The starting design was a minibinder of 93 residues that laid two helices against its target, pyridoxamine 5'-phosphate oxidase from Rhodococcus.

Here is the target: MRDNPNTDDPVVPLDEDQCWDLLATGKVGRLVTVVGGRPEIYPVNYVTDDRTVYFRSGEGSKLSELAVHPQVAFEVDEIREDSAWSVVLHGHARILRSFDDAARIDALGLSPWVPTPKYDYVALTATDLTGMQLTLVKR

And here is the starting binder: SELERRKRELEARLAKLAEKVGPLSEEERKLEDKVMREVRKTRDPEEIERRLAGLEVKAAPIDDKMAPLVDEAIEIQEQIVEVIEALNEERRR

Here is the predicted structure of the unmutated complex.
């Protein structure tokens, strides 16, 4: 039996291991930052390793603001034919500037878009994760 | 807990840096926004490149003031993450 659109609770919470497993399958998430009470949201390409989310960040005011406002939310979701999931991570950003860190993150498979090392790398360390799996009703 | 107290102390130090960074970051963001509005009005790649290079020059004095504040913030971030990782390990026990 594949789907049962009306018999189970359509929203099932996920545990921490399940959340990290799902995060490892994604490529793009939504980062939420708050500066001066104003939330900002933007997409980032990411990888995960050892319960940490990594992404590259460009230069400018966004990086400086993240340095002093590191409390962030990060969300990934996927809609499938019969189900969907979402994971929200609350955590702390950490700007990585060592060559050892950059080399390690590159080895995780973030594809190089620019042939020069002019990126700042960011690690997100989770303080909590909330995940849900949804059962979608077929038509 | 002692870890939670340490975390709050580190976060308070970061908040003080944010008070100094905020006005500089806002000034830079306004420059960025102004330049990007002009960039969007044109399709001439030479004009686009010239305007983006001009932004870098105009932002340099702000970046010079910002750099030591950001460097200190990064060091504080490292310490906060160490505390968070220790707190996460306690929770798993």
């Amino acid at each position: 039996m594949r789907d049962n659109p009306n018999t189970d609770d359509p929203v099932v919470p996920l545990d921490e291991d399940q959340c990290w497993d799902l995060l490892a399958t994604g490529k793009v998430g939504r980062l939420v930052t708050v500066v001066g009470g104003r939330p900002e949201i933007y997409p980032v390409n990411y990888v995960t390793d050892d319960r940490t989310v990594y992404f590259r960040s460009g230069e400018g005011s966004k990086l400086s603001e993240l340095a002093v406002h590191p409390q962030v939310a990060f969300e990934v979701d996927e809609i499938r034919e019969d189900s969907a999931w979402s994971v929200v991570l609350h955590g702390h950003a950490r700007i990585l500037r060592s060559f050892d860190d950059a080399a390690r993150i590159d080895a995780l498979g973030l594809s190089p878009w620019v042939p020069t090392p002019k990126y700042d790398y960011v690690a997100l360390t989770a303080t909590d994760l909330t995940g849900m799996q949804l059962t979608l009703v077929k038509r | 807990s002692e870890l939670e107290r340490r975390k709050r102390e580190l976060e308070a130090r970061l908040a003080k840096l944010a008070e100094k960074v905020g006005p500089l970051s806002e000034e830079e963001r306004k420059l960025e926004d102004k330049v990007m509005r002009e960039v969007r009005k044109t399709r001439d790649p030479e004009e686009i490149e010239r305007r983006l290079a001009g932004l870098e020059v105009k932002a340099a004095p702000i970046d010079d003031k910002m750099a030591p504040l950001v460097d200190e913030a990064i060091e504080i971030q490292e310490q906060i993450v160490e505390v968070i990782e220790a707190l996460n390990e306690e929770r798993r026990r």

Every structure and every effect on binding here is a computed prediction, presumably a reasonable guess, but never a measurement.

On the binder's first helix, L14, A18 and V21 covered target P70, V68 and S64. Further along, binder S25 and R29 engaged target E65, and binder E32 hydrogen-bonded to target S61. The second helix ran from target S64 and A67 across the strands carrying target H92, R94, I95 and T125, with salt bridges to target R97 and E16. Each new design was made from the best one so far, which I'll call the template, and the substitutions were always in the binder.

The E78R variant was predicted to bind the target about as well as the template, which stayed in place. The glutamate had formed a salt bridge with target R94, whereas the arginine only lay against it. Since reversing the charge made so little difference, that bridge was probably worth little.

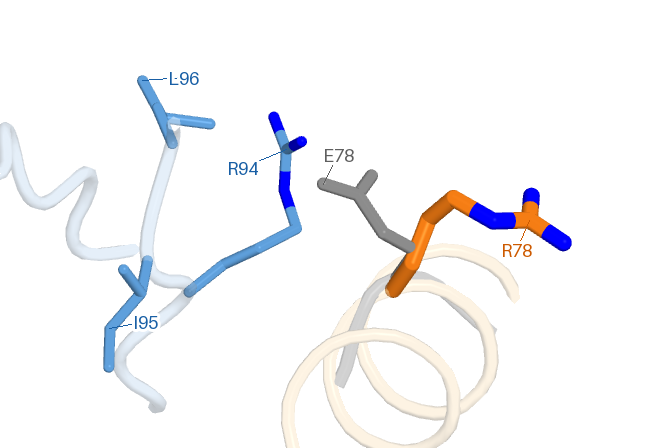
E78R beside target R94, I95 and L96, with the old side chain gray, the new one orange and the target residues blue. Dashes in these pictures mark polar contacts in a single prediction; the text follows the consensus of the predictions, so the two can differ.

The predicted outcome of K7R/S25F/A73I for engagement of the target was a large loss. Binder S25 had hydrogen-bonded to target E65, A73 had rested on target A67, and K7 had only grazed target H92. The variant could not be placed reliably. Enlarging two small interface residues may have crowded the fit, though neither was tested alone.

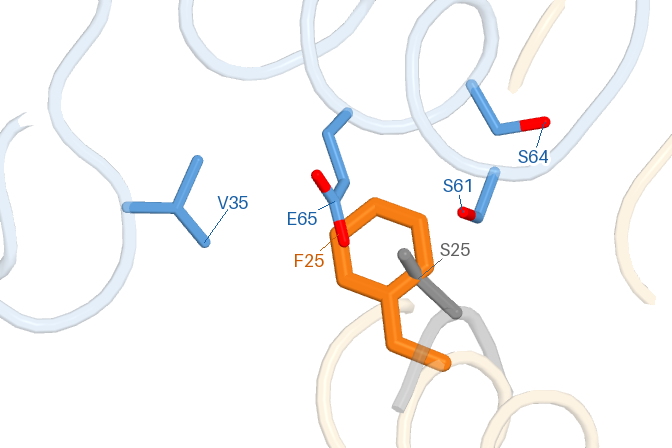
S25F, laid onto the earlier design's pose, with target V35, S61, S64 and E65.

Against the target, the R91Y variant was predicted to perform worse than the template. The arginine had made a salt bridge with target E16, and the uncharged tyrosine found no lasting partner. That suggested a use for positive charge at this end of the helix.

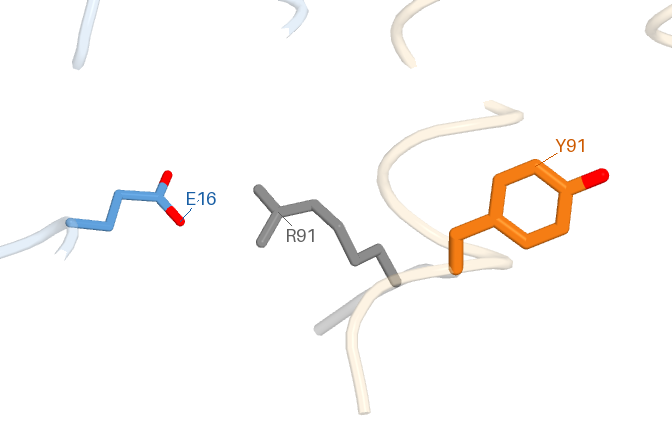
R91Y with target E16.

As for L17F/E28L/R29M, the binder ended up with far worse predicted binding. Binder position 17 still only brushed target V68, and position 28 still lay against target S61. The clearest change was that methionine gave up the salt bridge from binder R29 to target E65, a plausible cause that this design did not isolate.

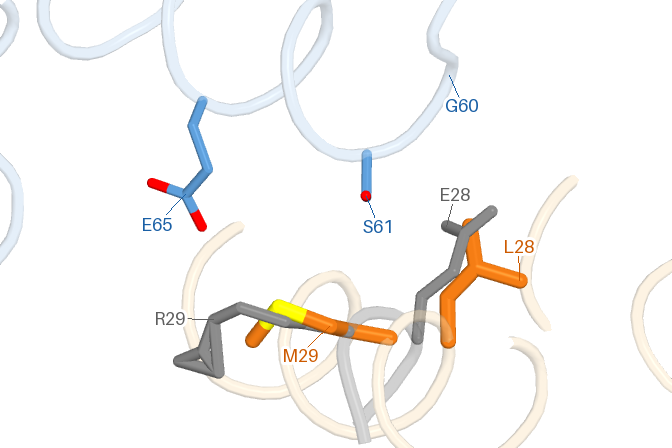
R29M and E28L with target G60, S61 and E65.

The V81P change hurt predicted binding badly. The valine had sat on target R94 and T125, and the proline held neither. Further along, binder I84 left target T125, and binder N88 lost its hydrogen bond to the backbone of target A126. Proline lacks the amide hydrogen that a helix relies on, so it probably distorted this whole stretch.

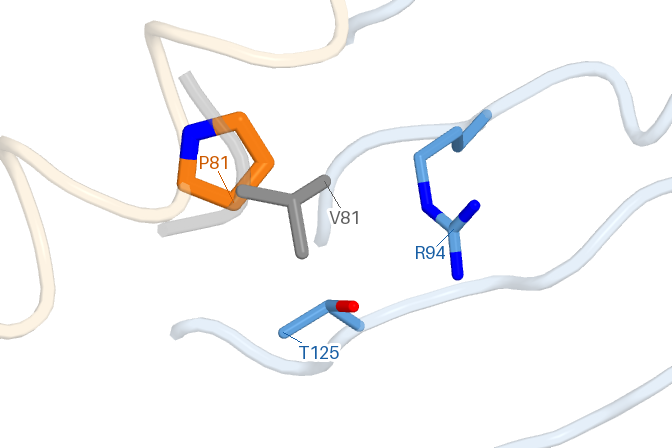
V81P with target R94 and T125.

The I74Y/I80F/V81A variant was expected to bind the target far worse. The tyrosine kept target I95 and R97 and added target A67, the phenylalanine stayed on target H92, and the alanine kept target R94 but fell short of T125. The pose shifted, and binder E32 lost one hydrogen bond to target S61. Redistributing bulk along the helix may have changed how it seated.

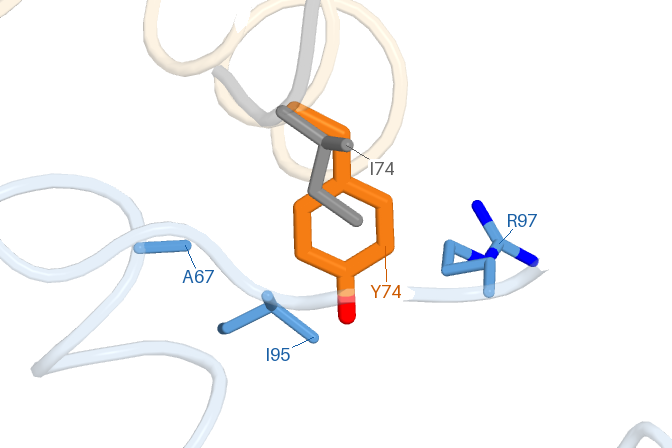
I74Y with target A67, I95 and R97.

For K7E/E32K/D71E, the computed outcome for target engagement was a heavy loss. In the template, binder E32 had held target S61 and binder D71 had paired with target R97. No trustworthy pose emerged for the variant. The charge reversal at position 32 was a natural suspect, but there were no new contacts to check that against.

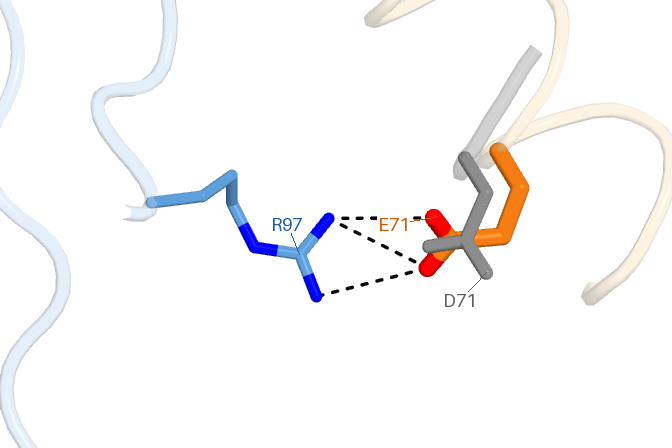
D71E with target R97.

Against the target, the E11S/V70I/Q77N variant performed better than the template in the prediction. The serine gave up a hydrogen bond to target Q71, while the larger isoleucine reached target A67 as well as S64. Binder Q77 had hydrogen-bonded to the backbones of target L66, A67 and I95. Of those bonds, the shorter asparagine kept only the one to A67, but it also bonded to target H92 and lay against target P70. Fuller packing or a better-fitting amide could explain the gain. All three substitutions went forward as the new template.

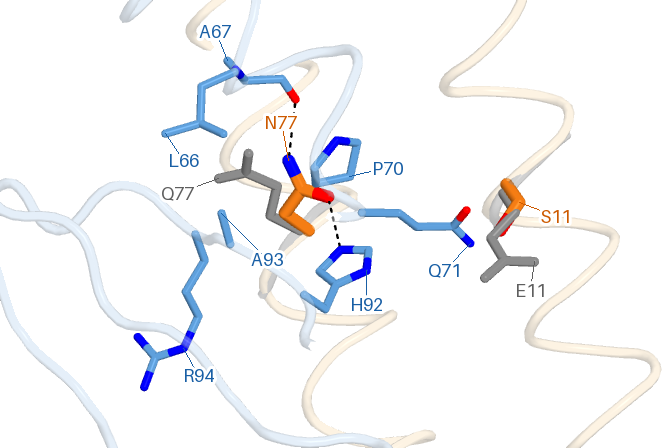
Q77N and E11S with target L66, A67, P70, Q71, H92, A93 and R94.

As for E28R/E78D/R91K, the binder came out with worse modelled binding. The arginine lost a faint touch on target G60 and S61, and the aspartate preserved the salt bridge to target R94. The lysine grazed target T127, where binder R91 had no steady partner in this template. These small differences did not explain the loss.

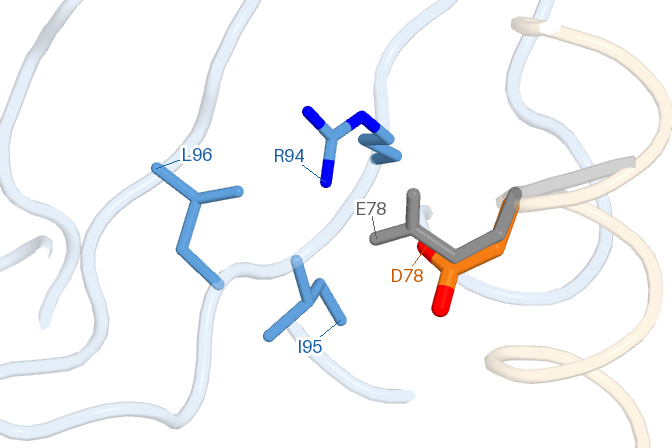
E78D with target R94, I95 and L96.

The S25G/I80V/N88S change was predicted to hurt binding severely. The valine still met target H92, but the glycine lost the hydrogen bond to target E65, and the serine did not reach the backbone of target A126. Elsewhere, a salt bridge from binder R92 to target E16 disappeared, as did one bond from binder E32 to target S61. Both ends of the interface seemed to have loosened, perhaps with help from glycine's flexibility.

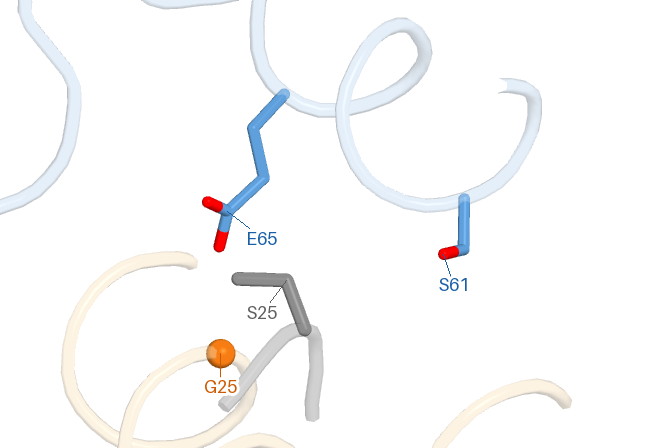
S25G with target S61 and E65.

The L14R/R29H/I74P variant bound the target far worse in the prediction. Binder L14 had covered target V68 and P70, R29 had paired with target E65, and I74 had lain on target I95 and R97. The variant's placement was too uncertain to read. A charge on a hydrophobic patch, a weakened ion pair or a proline within a helix could each have done harm.

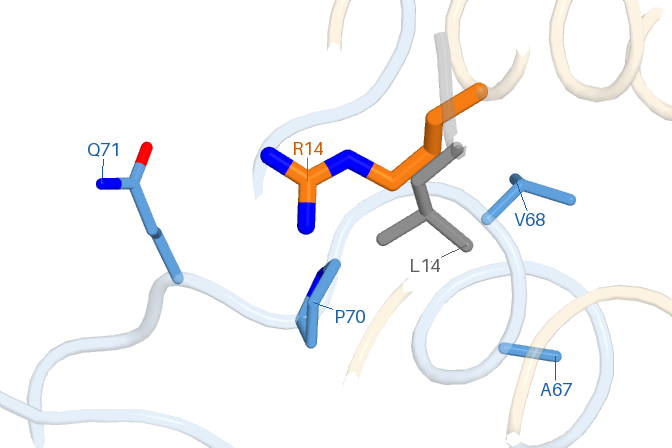
L14R with target A67, V68, P70 and Q71.

The modelled outcome of E32Y for engagement of the target was a loss. The glutamate had hydrogen-bonded to both the backbone and the side chain of target S61. The tyrosine made no stable contact, and binder M66 also came away from target S64. As a lone substitution, this pointed to the value of the carboxylate, whose two oxygens can accept both bonds at once.

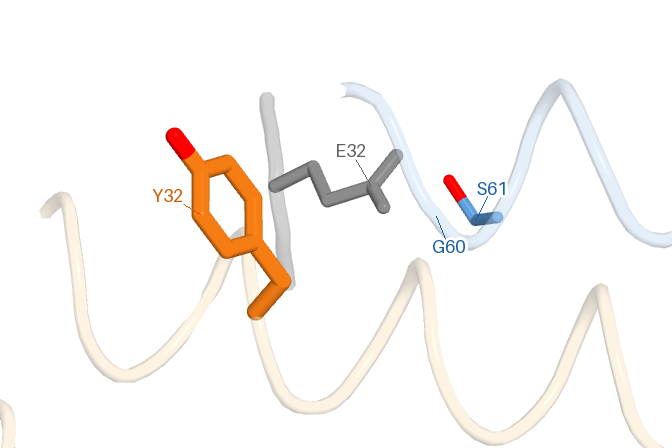
E32Y with target G60 and S61.

Against the target, the E28G/I74Q/R92K variant was computed to perform far worse than the template. The glycine removed only a marginal contact. The glutamine gained a hydrogen bond to the backbone of target I95 but no longer touched target R97. The lysine lost the bridge to target E16 while staying near the positive charge of target R51, and binder E32 dropped one bond to target S61. The new hydrogen bond apparently could not make up for the rest.

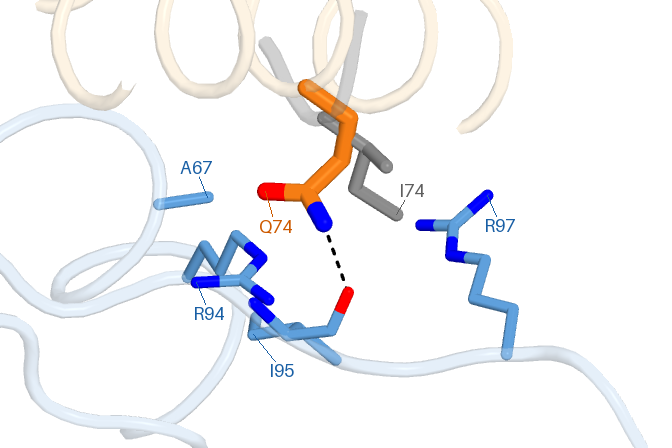
I74Q with target A67, R94, I95 and R97.

As for E32M, the binder was predicted to end up binding far worse. In a shifted pose, the methionine lay on target Y42 and K62 instead of holding target S61. Binder E28 picked up a hydrogen bond to that serine, but binder S25 lost target E65 and binder M66 lost target S64. The glutamate at position 32 had presumably been helping to keep the helix in register.

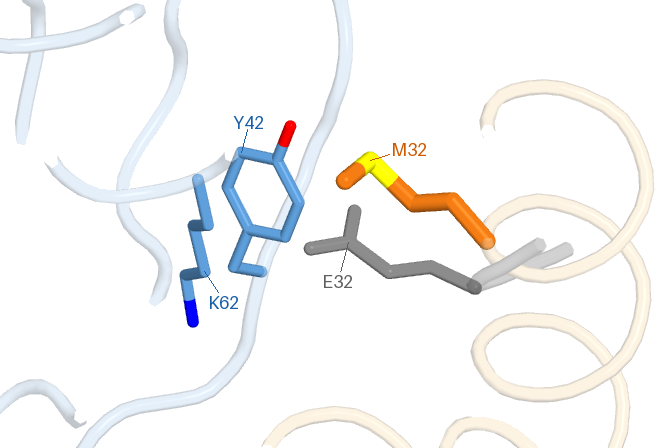
E32M with target Y42 and K62, the old binder laid onto the new pose.

The I70L change helped predicted binding. The isoleucine had touched target S64 and A67, and the leucine touched only S64, while binder N77 gained contact with target R94. Leucine branches further from the backbone and generally suits a helix better, so it may have let this stretch settle, though the contacts alone did not establish why. This design became the template.

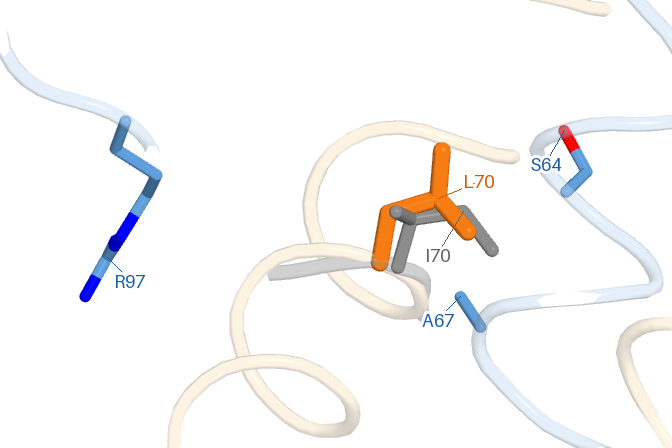
I70L with target S64, A67 and R97.

The E32Y/I74M/V81F variant was modelled as binding the target far worse. The methionine kept target I95 and R97, and the phenylalanine kept target R94 and T125 but lost H92. The pose moved, with the tyrosine on target V35 and E40 rather than S61. Binder D33 gained a salt bridge to target R38, while binder S25 let go of target E65. Again, new contacts did not seem to replace the original anchors.

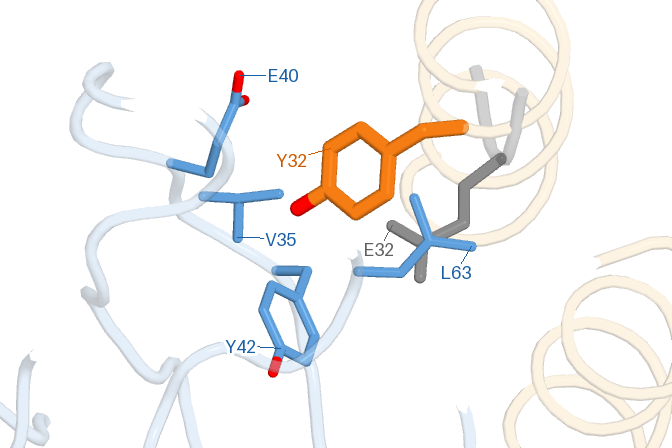
E32Y with target V35, E40, Y42 and L63, the old binder laid onto the new pose.

The S25K/M66L/R91Y change greatly hurt computed binding. The lysine still lay against target E65, but traded the hydrogen bond there for bonds to target S64 and the backbone of target S61. Binder E32 lost its own bond to that backbone, perhaps displaced by the longer side chain. The leucine lost target S64, and the tyrosine lost a slight touch on target T127, so the blame could not be assigned to one substitution.

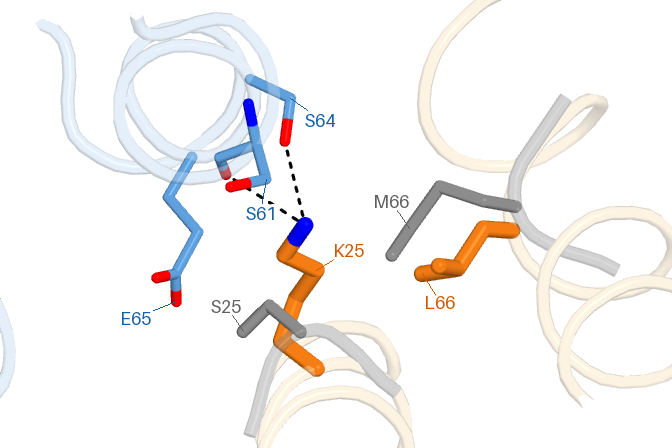
S25K and M66L with target S61, S64 and E65.

The best design overall therefore carried E11S/V70L/Q77N. It was predicted to bind far better than the starting design, and its interface was modelled with confidence.

Here is its sequence: SELERRKRELSARLAKLAEKVGPLSEEERKLEDKVMREVRKTRDPEEIERRLAGLEVKAAPIDDKMAPLLDEAIEINEQIVEVIEALNEERRR

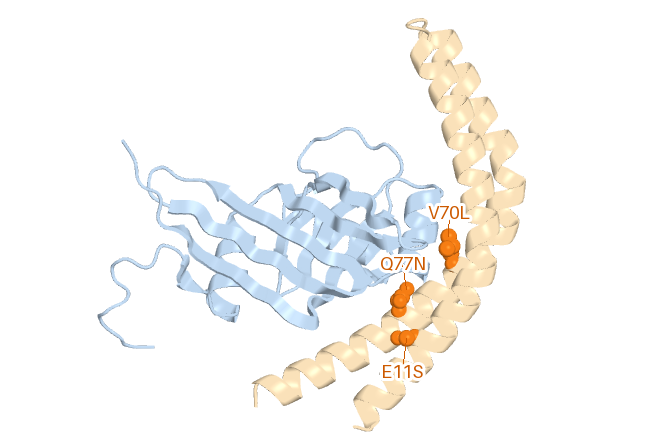
The whole final complex, with the target pale blue, the binder pale orange and the side chains of E11S/V70L/Q77N as orange spheres.

So what did this target want from a binder? On the first helix, the predictions favored a glutamate at position 32 to hold target S61, a preference supported by two separate single substitutions. They also favored a small hydrogen-bonding serine at 25 and an arginine at 29 near target E65, though that evidence came from combined changes. Hydrophobic binder L14, A18 and V21 remained over the patch around target V68.

On the second helix, the predictions favored leucine over isoleucine at 70, against target S64. The best design had a short amide at 77 between target A67 and H92, aliphatic side chains at 74, 80, 81 and 84 along the target's strands, an asparagine at 88 reaching the backbone of target A126, and an arginine near the binder's end for target E16. The charge at binder position 78 seemed to matter little, and the hydrogen bond from position 11 could be spared.

The predictions argued against proline within the helix, against bulk at the small interface positions, and against giving up the hydrogen bonds to target S61 and E65, even when new contacts appeared in exchange.